# Changing an antibody Fv against a WYL domain-containing protein

The antibody covers a patch of strands, neighbouring loops and a short stretch of helix on a WYL domain-containing protein from Microbacterium. This surface mixes charged, polar and nonpolar side chains. All structures and effects on binding here are computed, and none has been tested by experiment.

Target sequence: MSGMSENDVHPRHSGARCAYAWCTTRHGLTVHPDDETHRSSGSGFTARVRGSDESGAGRESEVEVGILRRPGDVENWLAIELGSVGLALSIGGARELRRVLAEDPQIREALSS

Starting design: VH: QVQLQESGPGLVKPSETLSLTCTVSGFGFKQYEDHWVRQAPGKGLEWLGVIYYSGNTHYNTPFTSRLTISVDTSKNQFSLKLSSVTAADTAVYYCARTGLGGSVHWGQGTLVTVSS VL: EIVLTQSPDFQSVTPKEKVTITCRASQSVDFYLHWYQQKPDQSPKLLIKHASILQSGIPSRFSGSGSGTDFTLTINSLEAEDAATYYCQQYYSALQTFGQGTKLEIK

Predicted starting complex, target first:
Amino acid sequence: MSGMSENDVHPRHSGARCAYAWCTTRHGLTVHPDDETHRSSGSGFTARVRGSDESGAGRESEVEVGILRRPGDVENWLAIELGSVGLALSIGGARELRRVLAEDPQIREALSS
Amino acid sequence: QVQLQESGPGLVKPSETLSLTCTVSGFGFKQYEDHWVRQAPGKGLEWLGVIYYSGNTHYNTPFTSRLTISVDTSKNQFSLKLSSVTAADTAVYYCARTGLGGSVHWGQGTLVTVSS
Amino acid sequence: EIVLTQSPDFQSVTPKEKVTITCRASQSVDFYLHWYQQKPDQSPKLLIKHASILQSGIPSRFSGSGSGTDFTLTINSLEAEDAATYYCQQYYSALQTFGQGTKLEIK
Repeated sequence: MSGMSENDVHPRHSGARCAYAWCTTRHGLTVHPDDETHRSSGSGFTARVRGSDESGAGRESEVEVGILRRPGDVENWLAIELGSVGLALSIGGARELRRVLAEDPQIREALSS
Repeated sequence: QVQLQESGPGLVKPSETLSLTCTVSGFGFKQYEDHWVRQAPGKGLEWLGVIYYSGNTHYNTPFTSRLTISVDTSKNQFSLKLSSVTAADTAVYYCARTGLGGSVHWGQGTLVTVSS
Repeated sequence: EIVLTQSPDFQSVTPKEKVTITCRASQSVDFYLHWYQQKPDQSPKLLIKHASILQSGIPSRFSGSGSGTDFTLTINSLEAEDAATYYCQQYYSALQTFGQGTKLEIK
């Protein structure tokens, strides 16, 4: 059994911690840099989802929202899975979406009940 | 939702190669972490290995000489080959994919029986 | 290889009781631990990710806690449909492992 020394690789626990506080991805398990995606654990809920040009009640889907950063990204992205589709907003775009949802009078009226 | 479905022969003769394919449908992020897990009748879950979108793999130690996991990103499929099978390889085989938020999506499983 | 040892192997429980299942790792896995539920003839179902984060769609009576080597799955006010086998899984190591499982039956 090989032992560890001060010059050996430190325990994976400390070396696997990500620089991004929101990241729960276990890093350092692959040698390929394109496999090192940073993901938050996300938050989810269920909702009926349909395409914007569809009619009807939609289909029950799990919606997941989280932060994503791929190798080569220069910024973080808010990632949203909506049933069979998904999208990602830059953090700036996500802040604007948050503002619009919170402040648009017509949206606020529709969401009040 | 991401959907996974295992396919392949349900009966394999001893000493031959067990070959399964997992087909993934629905939304998924490009940087996949795809797994094979098996469960012998009445026993617990046994992790076999993982493959990433790049094709990089890690295999469970007892299987390193017999197991090959591969991915075909154009077909959104990944596969398992287990060579030199014996009755001890009889199990339900599951494929699974890590998705957004570290969620894990599982196939329904397929029973593979190793018998003469 | 990181060995995960669950306790108990089996437990017969009464509805509405609090149930605690433990998972002990042979070395630290930090927070890189999942909990799964598996009912007969079904695929495993993710309950808890990253030691303590409840997966979407899972009832709030399930919770997870712990870090390092000692982890706990708790079911507050057990329901009949919670009869199943429960597994912990570590993904700290490239060689991932499952615990041996804990079977819960309802009295």

Numbering is sequential along each chain. Antibody residues are marked heavy or light, and each design is compared with the working design, the best one so far.

## Design 1

Heavy F27, in CDR-H1, rests against target E81, S84, V85 and G86. After F to N at position 27, does the antibody bind more or less avidly?

Apparently neither; predicted binding looks unchanged, and the change is not kept. Heavy N27 only grazes target S84, while heavy F29 picks up target G86. The ring seems dispensable.

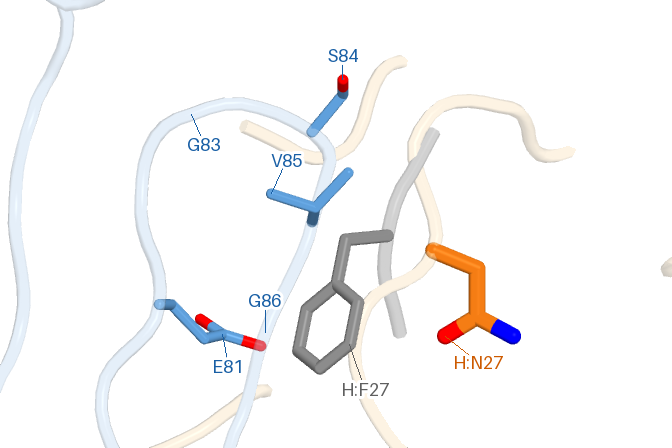
Heavy F to N at position 27 near target E81, S84, V85 and G86, with the old side chain gray, the new one orange and the target blue. Only one of the repeated predictions is pictured each time, with dashes for its possible hydrogen bonds; the text follows the consensus of the predictions, so the two can differ.

## Design 2

Heavy Y52 lies against target T30 and D35, and heavy S103 brushes target E64. What is the effect of Y to H at position 52 with S to F at position 103?

Negative, by prediction, so neither stays. No reliable binding arrangement emerges, and either change could be responsible.

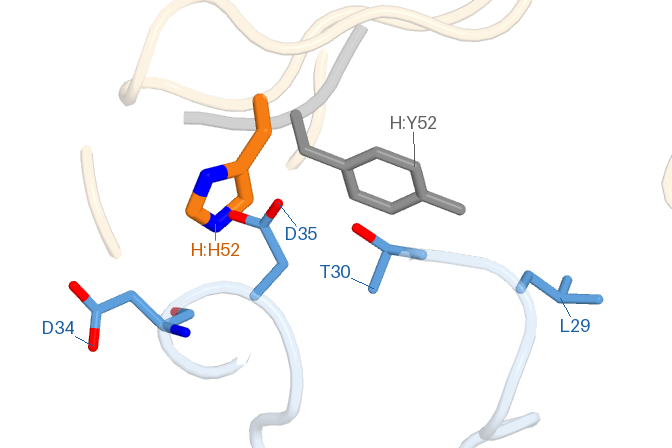
Heavy Y to H at position 52, overlaid on the earlier pose near target T30 and D35.

## Design 3

What verdict would you give heavy Y to S at position 52 alone, replacing the CDR-H2 ring that touches target T30 and D35?

Unfavourable; predicted binding falls sharply, and tyrosine stays. The antibody cannot be placed with confidence. Serine is probably too small to replace the ring's packing.

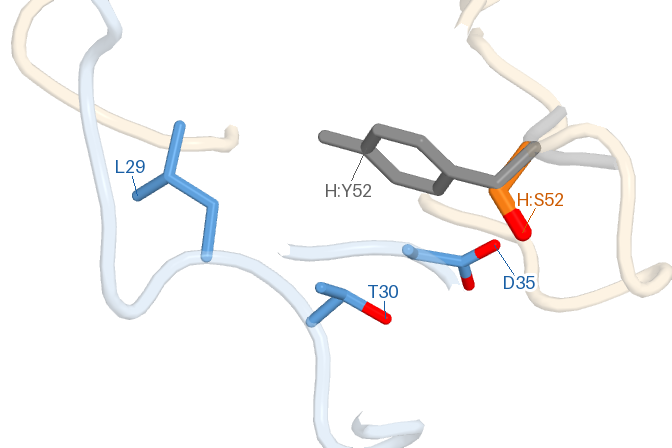
Heavy Y to S at position 52, overlaid on the earlier pose near target L29, T30 and D35.

## Design 4

Heavy Y52 meets target T30 and D35, while light D30 has no consistent partner. Does heavy Y to D at position 52, with light D to E at position 30, improve or worsen binding?

It greatly worsens predicted binding, and both are dropped. There is no dependable pose to inspect, but aspartate plausibly both loses packing and repels target D35.

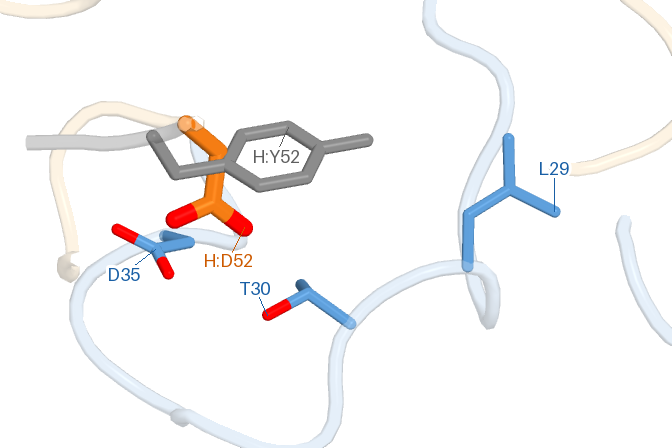
Heavy Y to D at position 52, overlaid on the earlier pose near target L29, T30 and D35.

## Design 5

Heavy Q31 touches target T37 and hydrogen-bonds to target R70 and the D34 backbone. Light Y92 holds target R26 through packing and a backbone hydrogen bond. After heavy Q to D at position 31 and light Y to F at position 92, does the antibody bind more or less avidly?

More avidly, the prediction suggests, and both enter the working design. Heavy D31 forms a salt bridge with target R70, hydrogen-bonds to T37, touches L68 and bonds through its backbone to R39. Light F92 keeps target R26 and adds G15. The charge pair is a plausible cause, though neither change is tested alone.

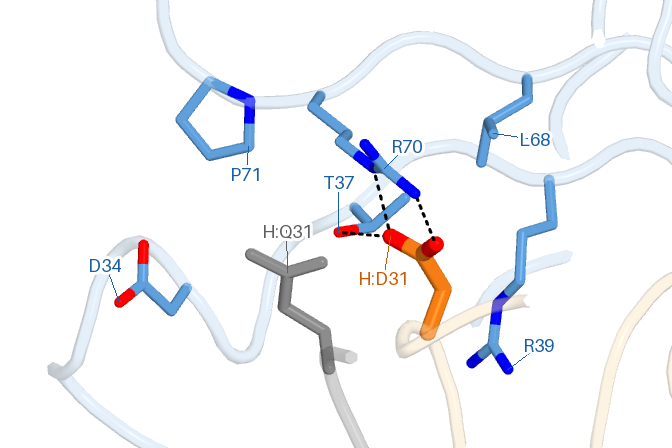
Heavy Q to D at position 31 among target D34, T37, R39, L68 and R70.

## Design 6

Heavy Y52 now leans on target D35. What is the effect of Y to F at position 52?

Neutral, as modelled, so tyrosine remains. Phenylalanine contacts target T30 and D35, suggesting that the ring matters more than its hydroxyl.

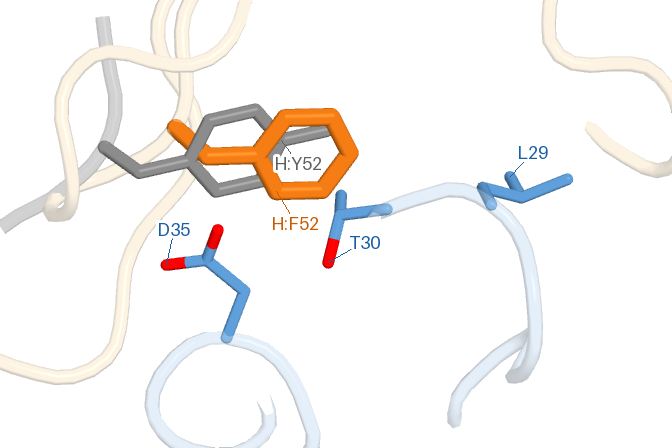
Heavy Y to F at position 52 beside target L29, T30 and D35.

## Design 7

Heavy D31 engages target T37, R39, L68 and R70, and heavy Y52 touches target D35. What verdict would you give D to E at position 31 with Y to D at position 52?

Unfavourable; computed binding drops steeply, and the pair is set aside. No trustworthy pose results. As in designs 3 and 4, the missing ring is the likely cause.

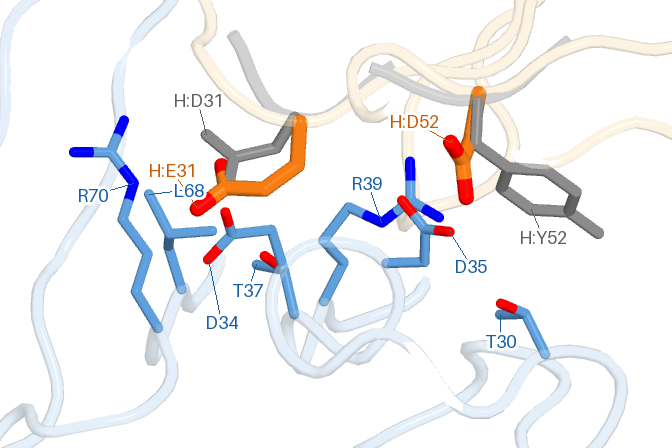
Heavy D to E at position 31 and Y to D at position 52, overlaid on the earlier pose near target D35, T37 and R70.

## Design 8

Heavy N56 hydrogen-bonds to target T30, and the backbone of heavy G99 to target R39. Can you tell whether N to Y at position 56 with G to Y at position 99 improves or worsens binding?

It worsens predicted binding, so neither is kept. Heavy Y56 covers target T30, V31 and H32, but heavy Y99 finds no steady partner, and heavy F29 loses target L68 and A79. Replacing glycine may distort CDR-H3, although the two effects cannot be separated.

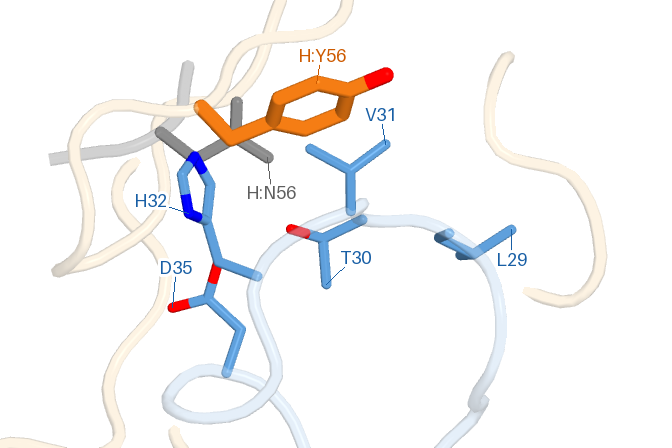
Heavy N to Y at position 56 beside target T30, V31 and H32.

## Design 9

Heavy D31 pairs with target R70 and contacts T37, R39 and L68. After D to E at position 31 alone, does the antibody bind more or less avidly?

More avidly, by prediction, and this becomes the working design. Glutamate keeps the salt bridge and backbone bond while resting against target T37 and R39. Heavy H105 also gains a hydrogen bond to target E62. The longer side chain may let the charges pair more comfortably. This result further implicates heavy position 52 in design 7.

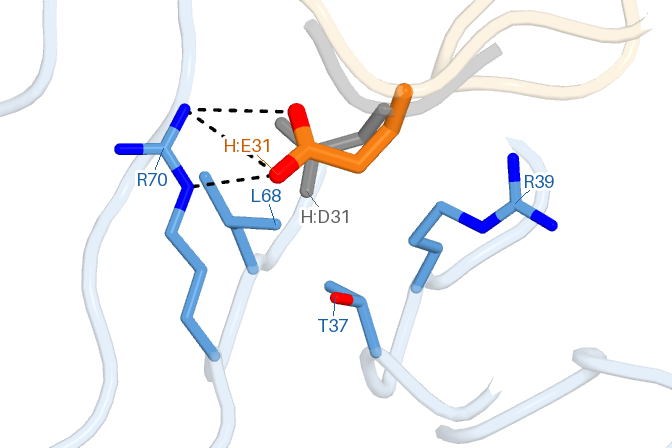
Heavy D to E at position 31 among target T37, R39, L68 and R70.

## Design 10

Heavy G101, in CDR-H3, shares a backbone hydrogen bond with target G42. What does G to F at position 101 do for binding?

Positive is the prediction, and the change is carried forward. The ring lies across target R39, S41, G42, E64, V65, G66 and A79. It probably fills space left open by the small glycines and alanine, outweighing a lost salt bridge between heavy E33 and target R39.

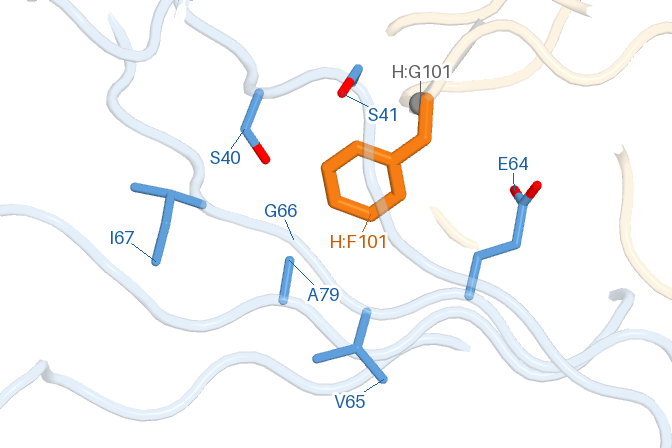
Heavy G to F at position 101 near target S41, E64, V65, G66 and A79.

## Design 11

Light K49, a framework residue, forms a salt bridge with target E64 and hydrogen-bonds to the target S41 backbone. What verdict would you give K to N at position 49?

Unfavourable; expected binding goes down, and lysine stays. Asparagine merely brushes target S41. Shorter and uncharged, it apparently replaces neither interaction.

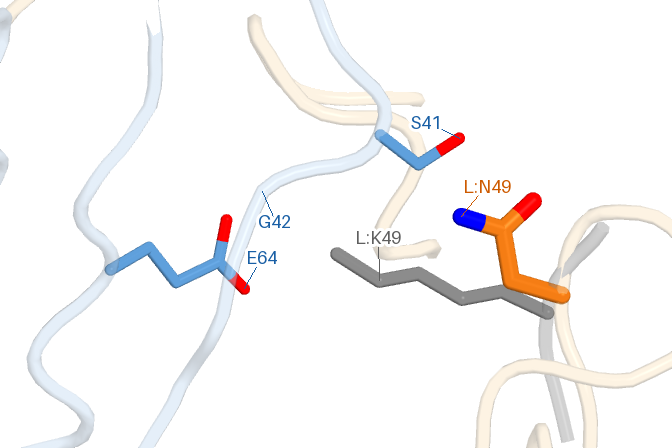
Light K to N at position 49 beside target S41, G42 and E64.

## Design 12

Heavy F29 nestles among target L68, A79, I80, E81, G86, L87 and A88, with a backbone bond to E81. Does F to I at position 29 improve or worsen binding?

It worsens modelled binding and is dropped. Isoleucine touches only target E81, and the antibody shifts. Being nonpolar seems insufficient here without the breadth of a ring.

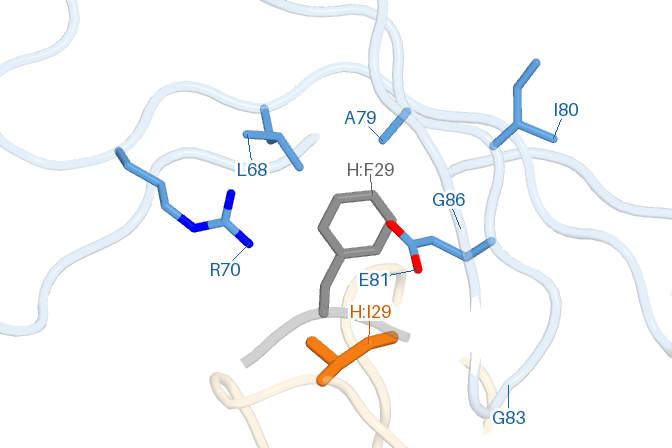
Heavy F to I at position 29 near target L68, A79, I80, E81 and G86.

## Design 13

Light S52, in CDR-L2, makes no lasting target contact. After S to F at position 52, does the antibody bind more or less avidly?

Apparently neither; computed binding is about the same, and serine remains. Phenylalanine also finds no steady partner, so its extra surface probably goes unused.

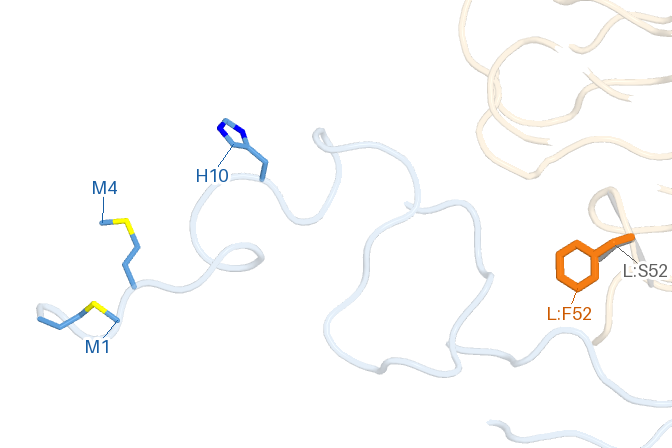
Light S to F at position 52, shown with target M1, M4 and H10.

## Design 14

Heavy E31 bonds to target T37, R39 and R70, while heavy F101 covers the patch around target G66. What is the effect, of E to K at position 31 with F to S at position 101?

Negative, and strongly so in the prediction; both are discarded. The pose is too uncertain to read. Lysine may repel target R70 and serine may leave the patch bare, but their shares are unknown.

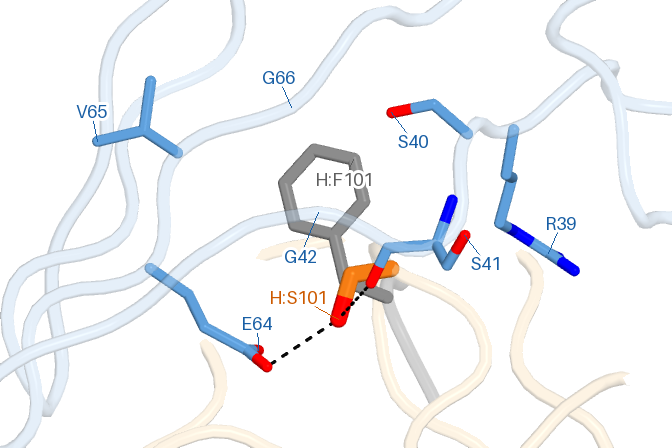
Heavy F to S at position 101 with target R39, S41, G42, E64 and G66.

## Design 15

Heavy H58 hydrogen-bonds to the target L29 backbone, and heavy F101 spans a patch including target R39, G66 and A79. What verdict would you give H to Y at position 58 with F to N at position 101?

Unfavourable; predicted binding declines, and neither stays. Heavy Y58 keeps the bond and adds packing against target L29. Heavy N101 touches target G42 and E64 and hydrogen-bonds to E81, but covers less. Losing the ring is the likelier cause, though it is not isolated.

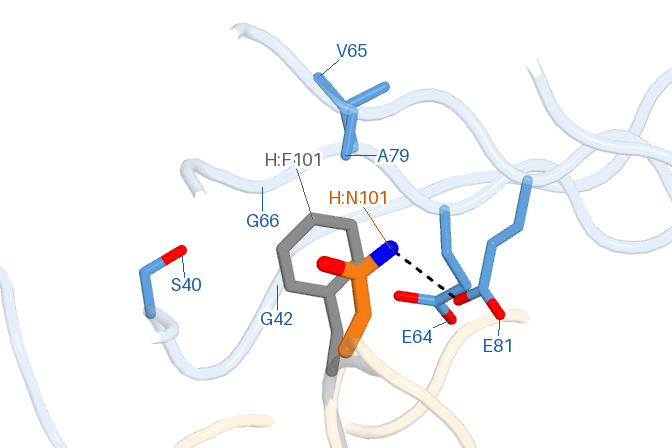
Heavy F to N at position 101 near target G42, E64, G66 and E81.

## Design 16

Light D30 grazes target H13, and light F92 lies against target R26, bonding to it through its backbone. Does D to L at position 30 with F to T at position 92 improve or worsen binding?

Neither; the prediction looks neutral, and the working design stands. Light L30 has no stable contact, and light T92 only skims target R26 and L29. Light Y91 and heavy E33 take up target R26, which may compensate.

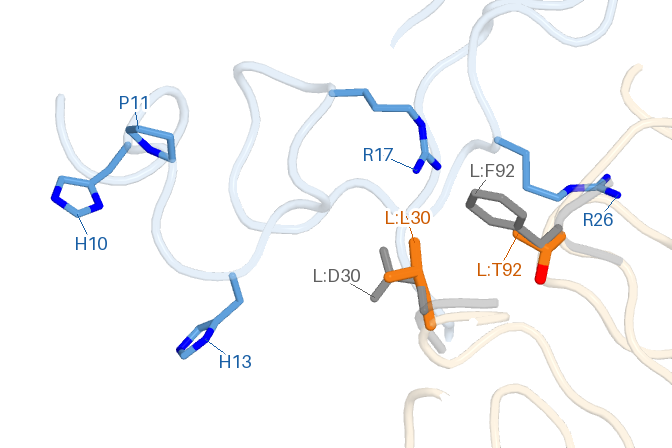
Light F to T at position 92 and D to L at position 30, with target H10, H13 and R26.

## Design 17

Heavy F27 now makes only glancing contact with target G83, S84 and V85. After F to T at position 27, does the antibody bind more or less avidly?

Neither, it seems; modelled binding holds level, and the change is not adopted. Threonine just reaches target S84. As in design 1, this position appears to contribute little.

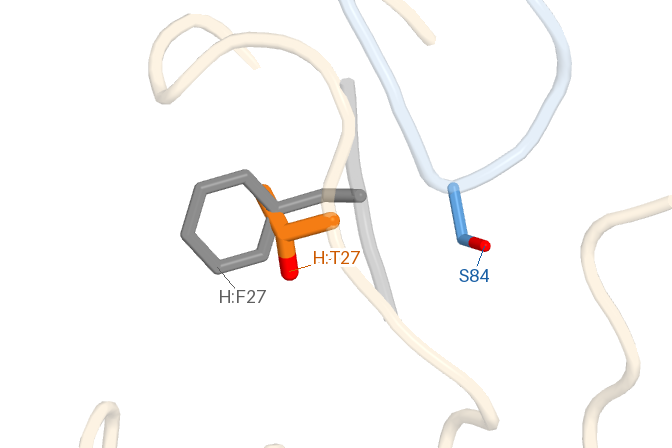
Heavy F to T at position 27 beside target S84.

## Design 18

Light S56 sits against target G44 and F45. What is the effect of S to H at position 56?

Neutral, by prediction, so serine stays. Histidine adds contact with target E64 and a hydrogen bond to target E62. Meanwhile heavy F29 loses target A88 and heavy F101 loses target R39, perhaps cancelling the gain.

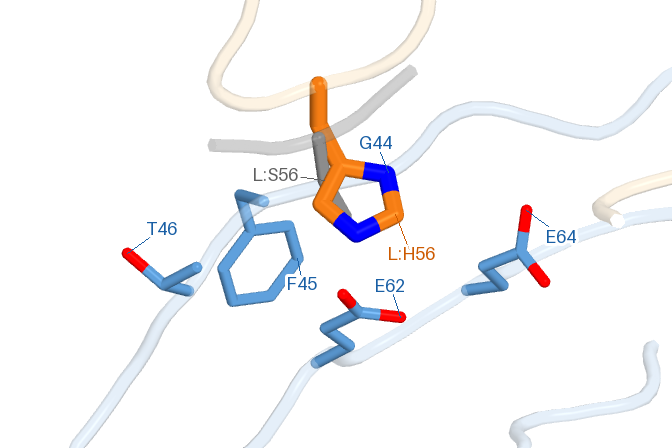
Light S to H at position 56 near target G44, F45, E62 and E64.

## What the target wants from a binder

The best overall is design 10, predicted to bind far better than the start. It carries heavy Q to E at position 31, heavy G to F at position 101 and light Y to F at position 92.

Final design: VH: QVQLQESGPGLVKPSETLSLTCTVSGFGFKEYEDHWVRQAPGKGLEWLGVIYYSGNTHYNTPFTSRLTISVDTSKNQFSLKLSSVTAADTAVYYCARTGLFGSVHWGQGTLVTVSS VL: EIVLTQSPDFQSVTPKEKVTITCRASQSVDFYLHWYQQKPDQSPKLLIKHASILQSGIPSRFSGSGSGTDFTLTINSLEAEDAATYYCQQYFSALQTFGQGTKLEIK

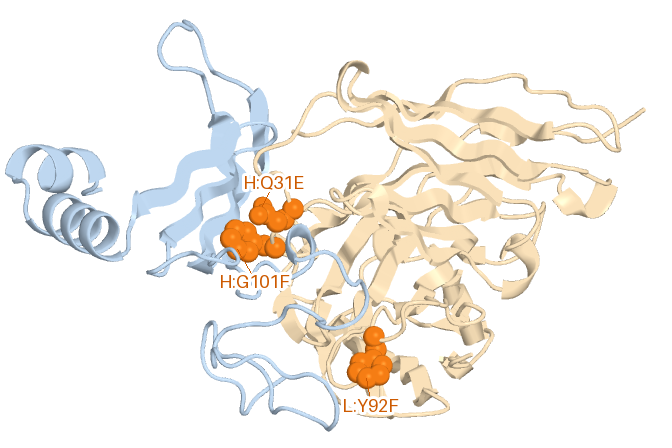
The final complex, with the target pale blue, the antibody pale orange and side chains that differ from the start as orange spheres.

The predictions favour three aromatic anchors: heavy F29 on the strands around target L68, A79 and L87, heavy F101 over target G42 and G66, and tyrosine or phenylalanine at heavy position 52 beside target D35. They also favour complementary charges, with an acid at heavy position 31, preferably glutamate, facing target R70, and light K49 facing target E64.

Heavy position 27 and light positions 30, 52, 56 and 92 appear tolerant of the changes tried, and extra bulk or contacts need not raise predicted binding. The predictions argue against replacing the anchors with smaller side chains or removing the charge of light K49. Less certainly, since the evidence comes from paired changes, they also discourage a positive charge at heavy position 31 and bulk at heavy positions 99 and 103.